# Editing a helical minibinder against MsrB

The starting design is a 79-residue minibinder with three helices, set against the peptide methionine sulfoxide reductase MsrB.

Target sequence: MINRRYFILGGGALSVAYAVGLLPALFSRSAMAESFAVNYTAEQWRQRLSASQYAVLREEGTEPPYSSPLNDEHRDGQFSCAGCQQALFSSHTKFDSHTGWPSFWQPLEQAVATRKDRTLGMVREEVHCSRCGGHLGHVFDDGPQPTGLRYCMNGIAMLFTPSSA

Starting design: DARRIRRQMRQLERIAKRAERVFRRLGGLSDSPLGRAARALIFAIYSVMPEPNQDLSGPVEIAEEIVEELEAALEELQQ

Structure prediction before any mutation:
């Protein structure tokens, strides 16, 4: 009775991690070979970030749809990384994608980097902050002109600063 | 078509709620392997939901299998 439950729980976690694509991220040493200007330990990140921010930025989580007030943010301003405060997007590239996540058709120059990942059998392009490596979301090719791109970002991973603040 | 994809997204949302219930029911065991697996499934489901115009039957099938394992493991732990 006792060892089977422990064994099942341990084995189930690894199987789930593989099935949801966490194993490729855990073994993506070439992508993790990227050099970031901001490097903290996991403990330091936990002290700097809320639990929800940490789950997304450092553990590649995705917030529920429609959960961020940034979905309805329409003022002129700038979206920056909640982890390291690097500017990521201008409000001028923000659009309503009707997905429930803040969406942009172009990042600020050199603000983000990408890598391929696999989640539930789907290959996508993961997007992370170029300064601290924090996970932001994914980019798709079904966006509006001029780029045709949709940067689908977790609002909890960003901070908004209005231009007239 | 759009009707099929909306149905698949509702299926994924229901699976995510089942995984959230597993996570909630663990309480102090949320950092256990089962808790981390439930959280990982929740995140994976939400990460694929922004995929417009794509068939989600594969993700639904995979997510359903995983959440059934999580529920079975929770039941075993609480007996």
């Amino acid at each position: 009775m006792i060892n089977r439950r422990y064994f099942i729980l341990g084995g189930g976690a690894l199987s789930v991690a593989y099935a949801v694509g966490l194993l490729p991220a855990l073994f993506s040493r070439s992508a993790m070979a990227e050099s970031f200007a901001v490097n903290y330990t996991a403990e330091q990140w936990r002290q700097r970030l809320s639990a929800s921010q940490y789950a997304v930025l450092r553990e590649e989580g995705t917030e529920p749809p429609y959960s961020s007030p940034l979905n309805d943010e329409h003022r002129d301003g700038q979206f920056s990384c909640a982890g390291c405060q690097q500017a990521l997007f201008s409000s001028h590239t923000k659009f309503d994608s009707h997905t429930g996540w803040p969406s942009f058709w172009q990042p600020l120059e050199q603000a983000v980097a990408t890598r391929k990942d696999r989640t539930l059998g789907m290959v996508r392009e993961e997007v992370h902050c170029s300064r601290c490596g924090g996970h932001l979301g994914h980019v798709f090719d079904d966006g509006p002109q001029p780029t045709g791109l949709r940067y689908c970002m977790n609002g909890i991973a960003m901070l908004f600063t209005p231009s007239s603040a | 078509d759009a009707r099929r994809i909306r149905r698949q997204m509702r299926q994924l949302e229901r699976i995510a709620k089942r995984a959230e219930r597993v996570f909630r029911r663990l309480g102090g065991l949320s950092d256990s392997p089962l808790g981390r697996a439930a959280r990982a499934l929740i995140f994976a489901i939400y990460s694929v939901m922004p995929e417009p115009n794509q068939d989600l039957s594969g993700p639904v099938e995979i997510a359903e299998e995983i959440v059934e394992e999580l529920e079975a493991a929770l039941e075993e732990l609480q007996q």

Helix 2 of the binder makes most of the contact. It runs from the target's helical stretch around Val16, past the target's Thr62 loop, to a patch formed by the target's Trp101, Phe140 and Cys152. The binder's following loop and helix 3 lean on the target's Leu120 and Met122.

Every structure here is computed, and every gain, loss or tie is a computational estimate rather than a measurement. Each step applies one or more edits to the running best, which at first is the starting design.

## Helix 3 and its neighbours

Q: Is the Pro59→Trp variant predicted to retain less affinity for the target than the running best?

A: Yes, far less, and the edit is dropped. The binder's Pro59, in helix 3, rests against the target's Leu120 and Met122. With tryptophan there, no reliable bound arrangement emerges, so there are no new contacts to inspect. A plausible inference is that the large indole cannot fit where the compact proline ring sits.

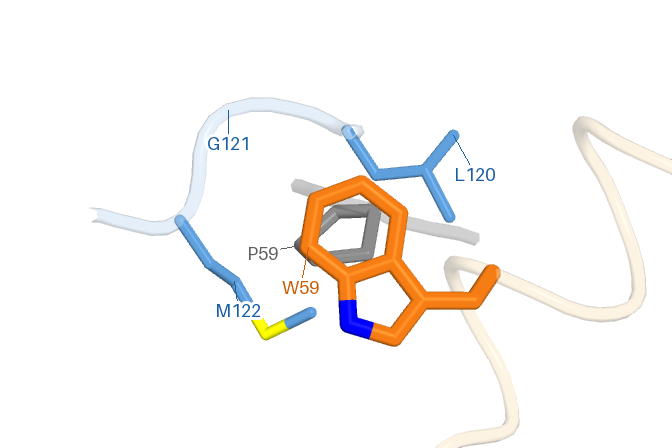
Pro59→Trp near the target's Leu120, Gly121 and Met122, with the old side chain in gray, the new one in orange and target residues in blue. The close-ups each come from a single predicted structure, whose polar contacts are dashed; a bond that most other predictions lack is treated as absent in the text.

Q: Is Arg39→His/Ile66→Leu expected to weaken or strengthen the association with the target?

A: It is expected to weaken it, so the starting design stays. In helix 2, Arg39 forms a salt bridge with the target's Glu59, whereas the shorter, mostly uncharged histidine finds no lasting partner. In helix 3, leucine meets the target's Val16 just as isoleucine does. Elsewhere, the binder's Leu34 picks up the target's Phe7, and its Pro52 leaves the target's Asp142. The lost charge pair is the likeliest cause, though the edits are not tested apart.

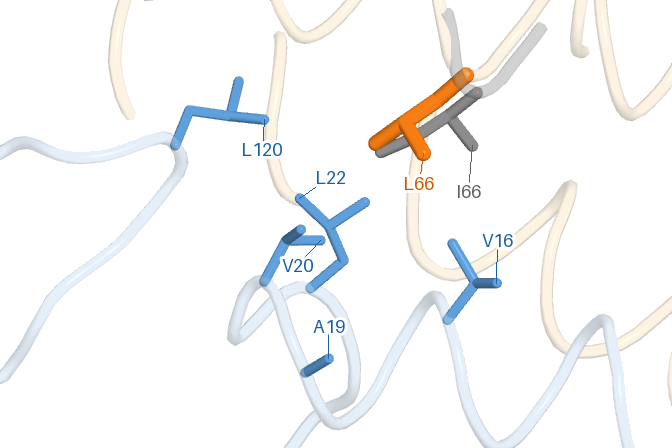
Ile66→Leu with the target's Val16, Ala19, Val20, Leu22 and Leu120.

Q: What impact does Gln79→Asn have on predicted binding strength?

A: Predicted binding strength increases, and this variant becomes the running best. Position 79 is the binder's C-terminus, and neither amide holds a steady contact with the target. Far along the chain, the binder's Glu51 gains a salt bridge with the target's Arg124. That may contribute, but the contacts do not explain how shortening the terminal side chain would bring it about.

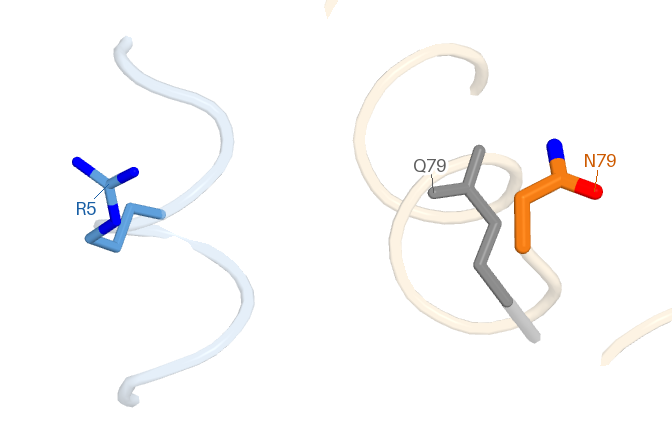
Gln79→Asn with the target's Arg5.

## Helix 2 and the Trp101 patch of the target

Q: Is modelled binding lower or higher after Ala44→Leu?

A: Much lower, so the edit is set aside. Ala44, in helix 2, tucks its methyl group against the target's Val20 and Leu120, while the leucine variant yields no trustworthy complex. Hydrophobic neighbours do not guarantee spare room, and the larger side chain probably keeps the helix from seating.

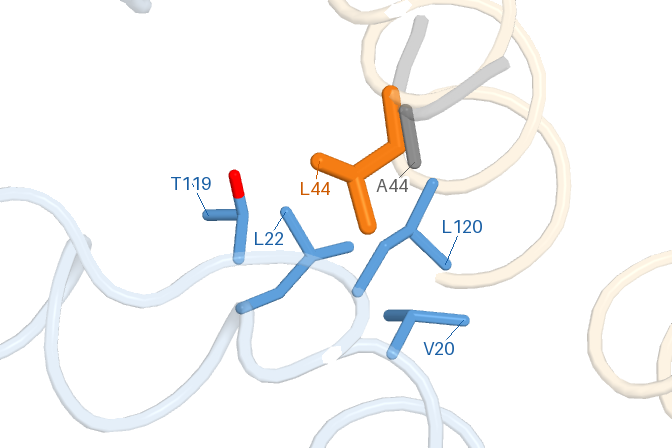
Ala44→Leu with the target's Val20, Leu22, Thr119 and Leu120.

Q: Does Pro50→His/Glu51→Ile make this a weaker predicted binder?

A: Yes, weaker, and neither edit is kept. Pro50 ends helix 2 against the target's Trp101, Phe140 and Cys152, with a backbone hydrogen bond to the target's Arg150. Histidine preserves all of this, reaches the target's Thr62 and hydrogen-bonds to Trp101. In the adjoining loop, Ile51 keeps Glu51's contacts with the target's Met122, Arg124 and Phe140, but cannot form its salt bridge to Arg124. The binder's Pro52 also gains the target's Thr99.

The missing charge or an awkward fit of the histidine ring could be responsible. Either way, added contacts need not mean a better design.

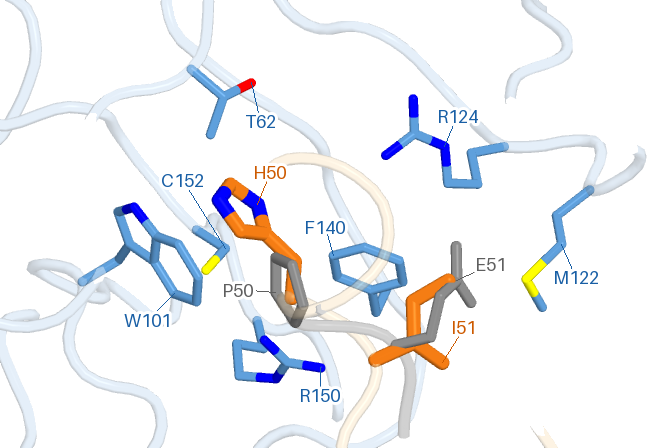
Pro50→His/Glu51→Ile with the target's Thr62, Trp101, Met122, Arg124, Phe140, Arg150 and Cys152.

Q: Can we check whether Phe43→His/Pro50→Met gives the target a stronger predicted partner than the running best?

A: It gives a far stronger one by prediction, and both edits join Asn79 in the new running best. Phe43, in helix 2, lies against the target's Ala55, Gly61 and Thr62. Histidine gives up Ala55, stays on Gly61 and hydrogen-bonds to the backbone of Thr62, which a phenyl ring cannot do. Met50 keeps proline's contacts with the Trp101 patch and the backbone bond to Arg150, and it also reaches Thr62. Its flexible, nonpolar chain may mould well to those aromatic rings.

Nearby, the binder's Tyr46 gains the target's Glu63, and its Pro52 gains the target's Thr99. The binder's Gln54 leaves the target's Met122, and the Glu51 salt bridge disappears, so that bridge is evidently dispensable here. The credit belongs to the two edits jointly.

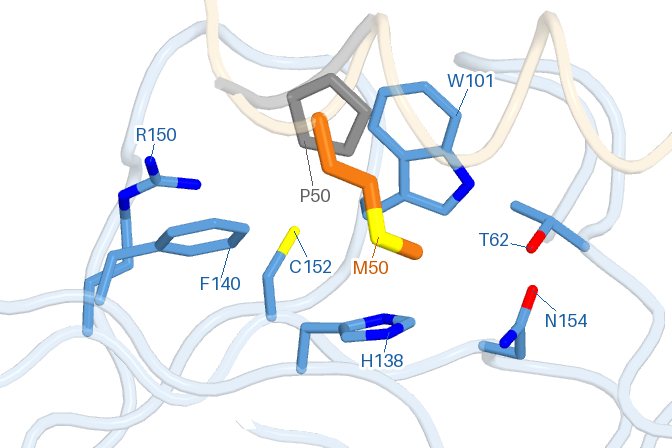
Pro50→Met with the target's Thr62, Trp101, His138, Phe140, Arg150, Cys152 and Asn154.

## Around the target's Leu120 and Arg124

Q: Is the Ala40→Val/Leu41→Thr variant predicted to retain less affinity than the running best?

A: No, it retains about the same, and the running best stands. Both positions are in helix 2. Ala40 has no regular partner, while valine reaches the target's Val20 and Leu22. Leu41 only grazes the target's Leu120, and threonine instead grazes the target's Val16. The new hydrophobic contact may be worth little, or the edits may offset each other.

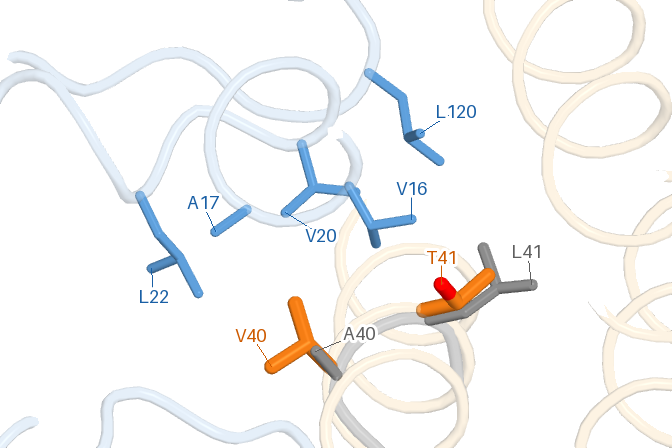
Ala40→Val/Leu41→Thr with the target's Val16, Ala17, Val20, Leu22 and Leu120.

Q: Does Gly58→Val weaken or strengthen the modelled association?

A: It does neither appreciably, and glycine stays. In helix 3, Gly58 skims the target's Leu120, and valine skims both that residue and the target's Gly121. The added side chain seems to sit at the rim, where it buries little surface.

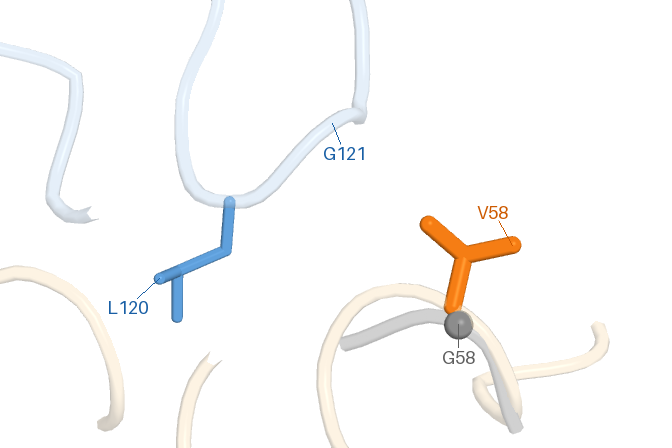
Gly58→Val with the target's Leu120 and Gly121.

Q: How does Ser47→Ala/Pro52→Ile affect computed binding strength?

A: Computed binding strength decreases, and the pair is dropped. Ser47, in helix 2, hydrogen-bonds to the target's Arg124 through both side chain and backbone. Alanine keeps the backbone bond and touches the target's Thr62, but has no hydroxyl to offer. In the loop, Ile52 keeps proline's contact with the target's Thr99 and adds the target's Arg150. The binder's Val48 and Met50 lose the target's Thr119 and Thr62, respectively. The missing hydroxyl is a reasonable suspect, although removing proline could also loosen the loop.

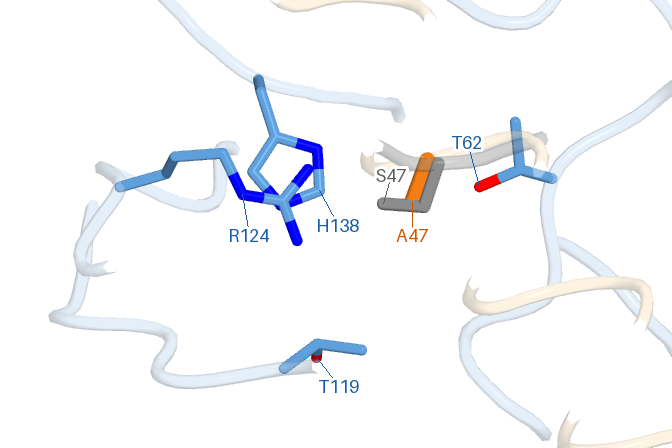
Ser47→Ala with the target's Thr62, Thr119, Arg124 and His138.

Q: Is predicted binding lower or higher after Val48→Ile?

A: Neither; it is essentially the same, so valine remains. At this helix 2 position, both branched side chains nestle against the target's Thr119, Leu120 and Met122. The binder's Pro33 gains the target's Val16 and its Met49 gains the target's Trp101, while Met50 slips off Thr62. The site appears to accommodate an extra carbon without rewarding it.

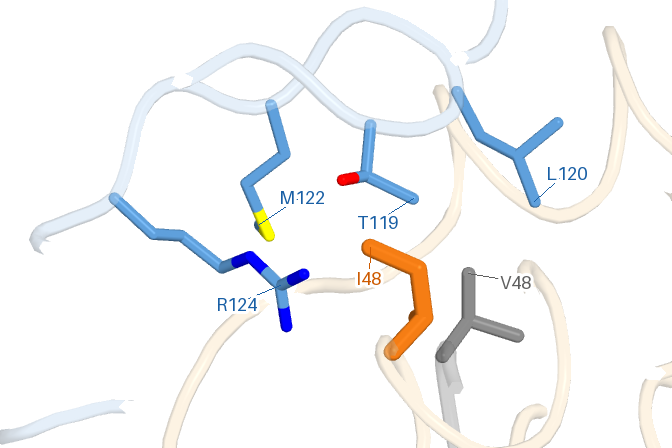
Val48→Ile with the target's Thr119, Leu120, Met122 and Arg124.

## Along the target's Thr62 loop

Q: Does Leu34→Ile/Met50→Glu make this a weaker binder in the model?

A: No, modelled binding is about unchanged, and the edits are not adopted. Position 34, early in helix 2, has no steady partner with either residue. Glu50 keeps methionine's contacts and adds a salt bridge with the target's Arg124 and a hydrogen bond to the target's His138. The binder's Tyr46 loses the target's Glu63. The new polar bonds may just repay the cost of taking a carboxylate out of water.

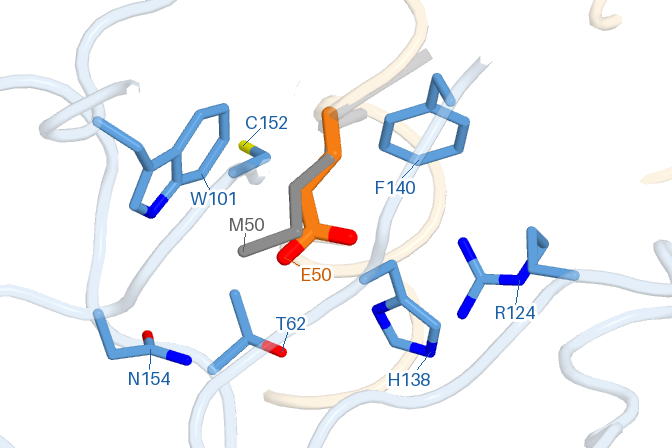
Met50→Glu with the target's Thr62, Trp101, Arg124, His138, Phe140, Cys152 and Asn154.

Q: Would Ala40→Asp/Tyr46→Arg give the target a stronger predicted partner than the running best?

A: No, a roughly equivalent one, so the running best holds. In helix 2, Tyr46 lies along the target's loop from Thr62 to Pro65. Arginine touches only Thr62 and Pro64, but adds a hydrogen bond to the Thr62 backbone. Unlike alanine, Asp40 brushes the target's Leu23, Leu26 and Phe27. The binder also shifts on the target, and Met50 loses Thr62. A polar bond may be making up for lost ring contact, though the shift clouds that reading.

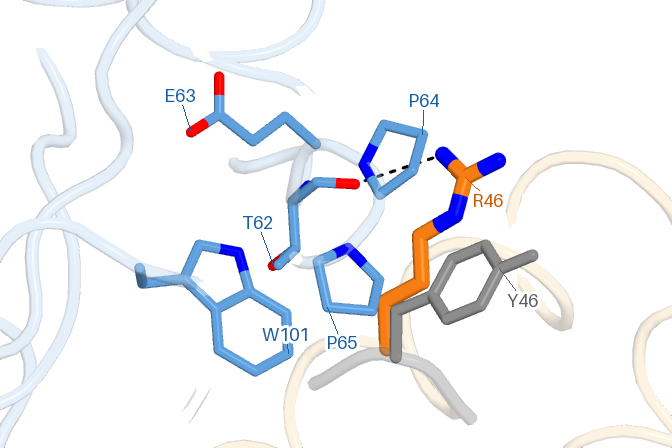
Tyr46→Arg with the target's Thr62, Glu63, Pro64, Pro65 and Trp101.

## The binder's flanking helices

Q: Is the Leu77→Tyr variant expected to retain less affinity than the running best?

A: No, about as much, and leucine stays. Leu77, near the end of helix 3, has no persistent contact, whereas the longer tyrosine reaches the target's Ile8. A contact this peripheral seems to add little.

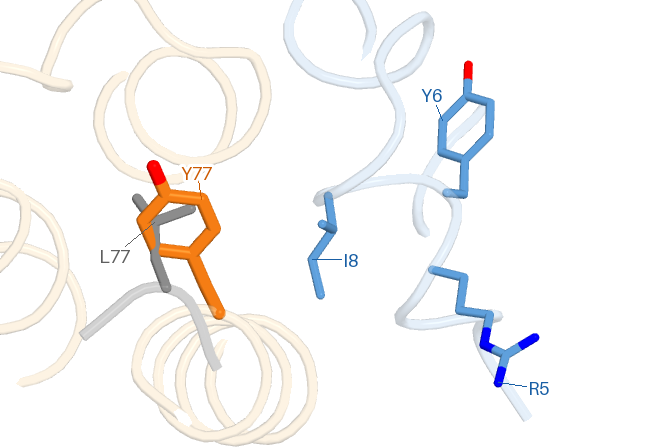
Leu77→Tyr with the target's Arg5, Tyr6 and Ile8.

Q: Is Ala2→Glu predicted to weaken or strengthen the association?

A: Neither, and it is not carried forward. Position 2 begins helix 1, away from the target, so the new charge has no partner there. The binder's Met50 again loses the target's Thr62, which suggests that this contact comes and goes at little cost.

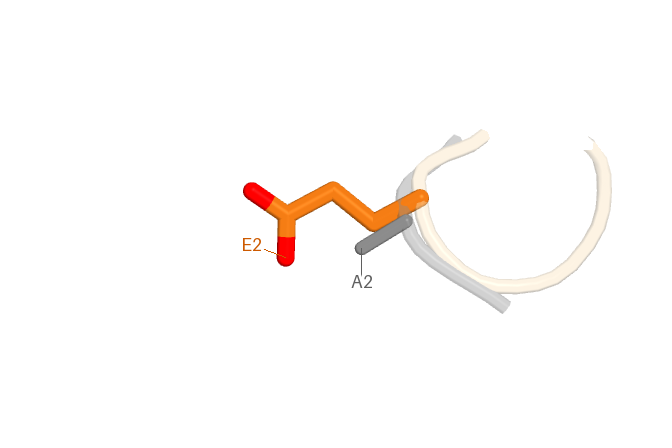
Ala2→Glu, with no target residue close enough to be drawn.

Q: What does Ile62→Ala do to predicted binding strength?

A: It leaves it essentially unaffected, and isoleucine is retained. The binder's Ile62, in helix 3, presses against the target's Leu120, which alanine hardly reaches. Since so much of the side chain can go, this contact probably carries little load.

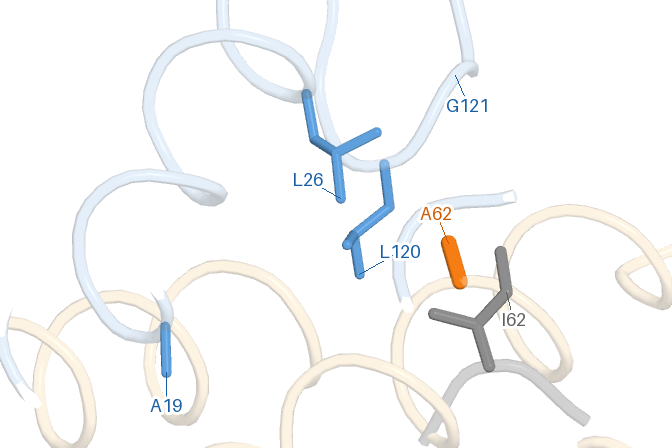
Ile62→Ala with the target's Ala19, Leu26, Leu120 and Gly121.

## What MsrB wants from a binder

The best design overall carries Phe43→His/Pro50→Met/Gln79→Asn. It is predicted to bind far better than the start, and its interface is modelled with confidence.

Final design: DARRIRRQMRQLERIAKRAERVFRRLGGLSDSPLGRAARALIHAIYSVMMEPNQDLSGPVEIAEEIVEELEAALEELQN

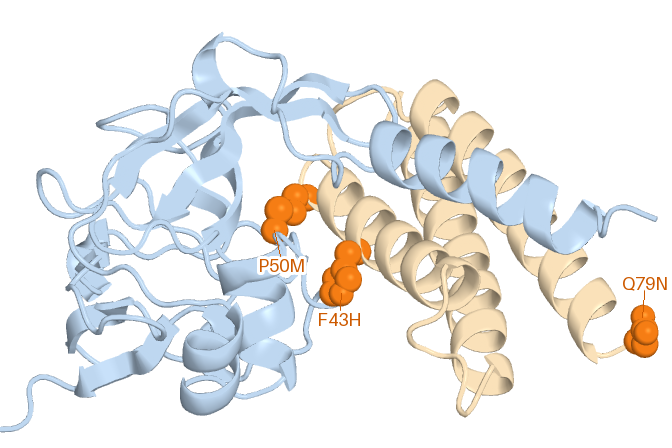
The whole final complex, with the target in pale blue, the binder in pale orange and the side chains that differ from the start as orange spheres.

The predictions favor an interface carried by helix 2, especially binder positions 43 to 50. Histidine at 43, bonded to the backbone of the target's Thr62, does best in combination with methionine at 50, which covers the target's Trp101, Phe140 and Cys152. Glutamate appears to serve about as well at 50, so a long, flexible side chain may be what matters. The predictions also favor serine at 47 for the target's Arg124, and valine or isoleucine at 48 for the target's Leu120 and Met122. Position 46 accepts tyrosine or, in the pairing tried, arginine along the target's Thr62 loop. Asparagine at 79 is preferred for reasons the contacts leave open.

Above all, the predictions argue against bulk at binder positions 44 and 59, where alanine and proline fit closely. More tentatively, because each comes from a paired edit, they discourage giving up Arg39 or the Ser47 hydroxyl, or combining His50 with Ile51. Extra contacts at the rim, from binder positions 40, 58 or 77, bring no predicted gain in the variants tried.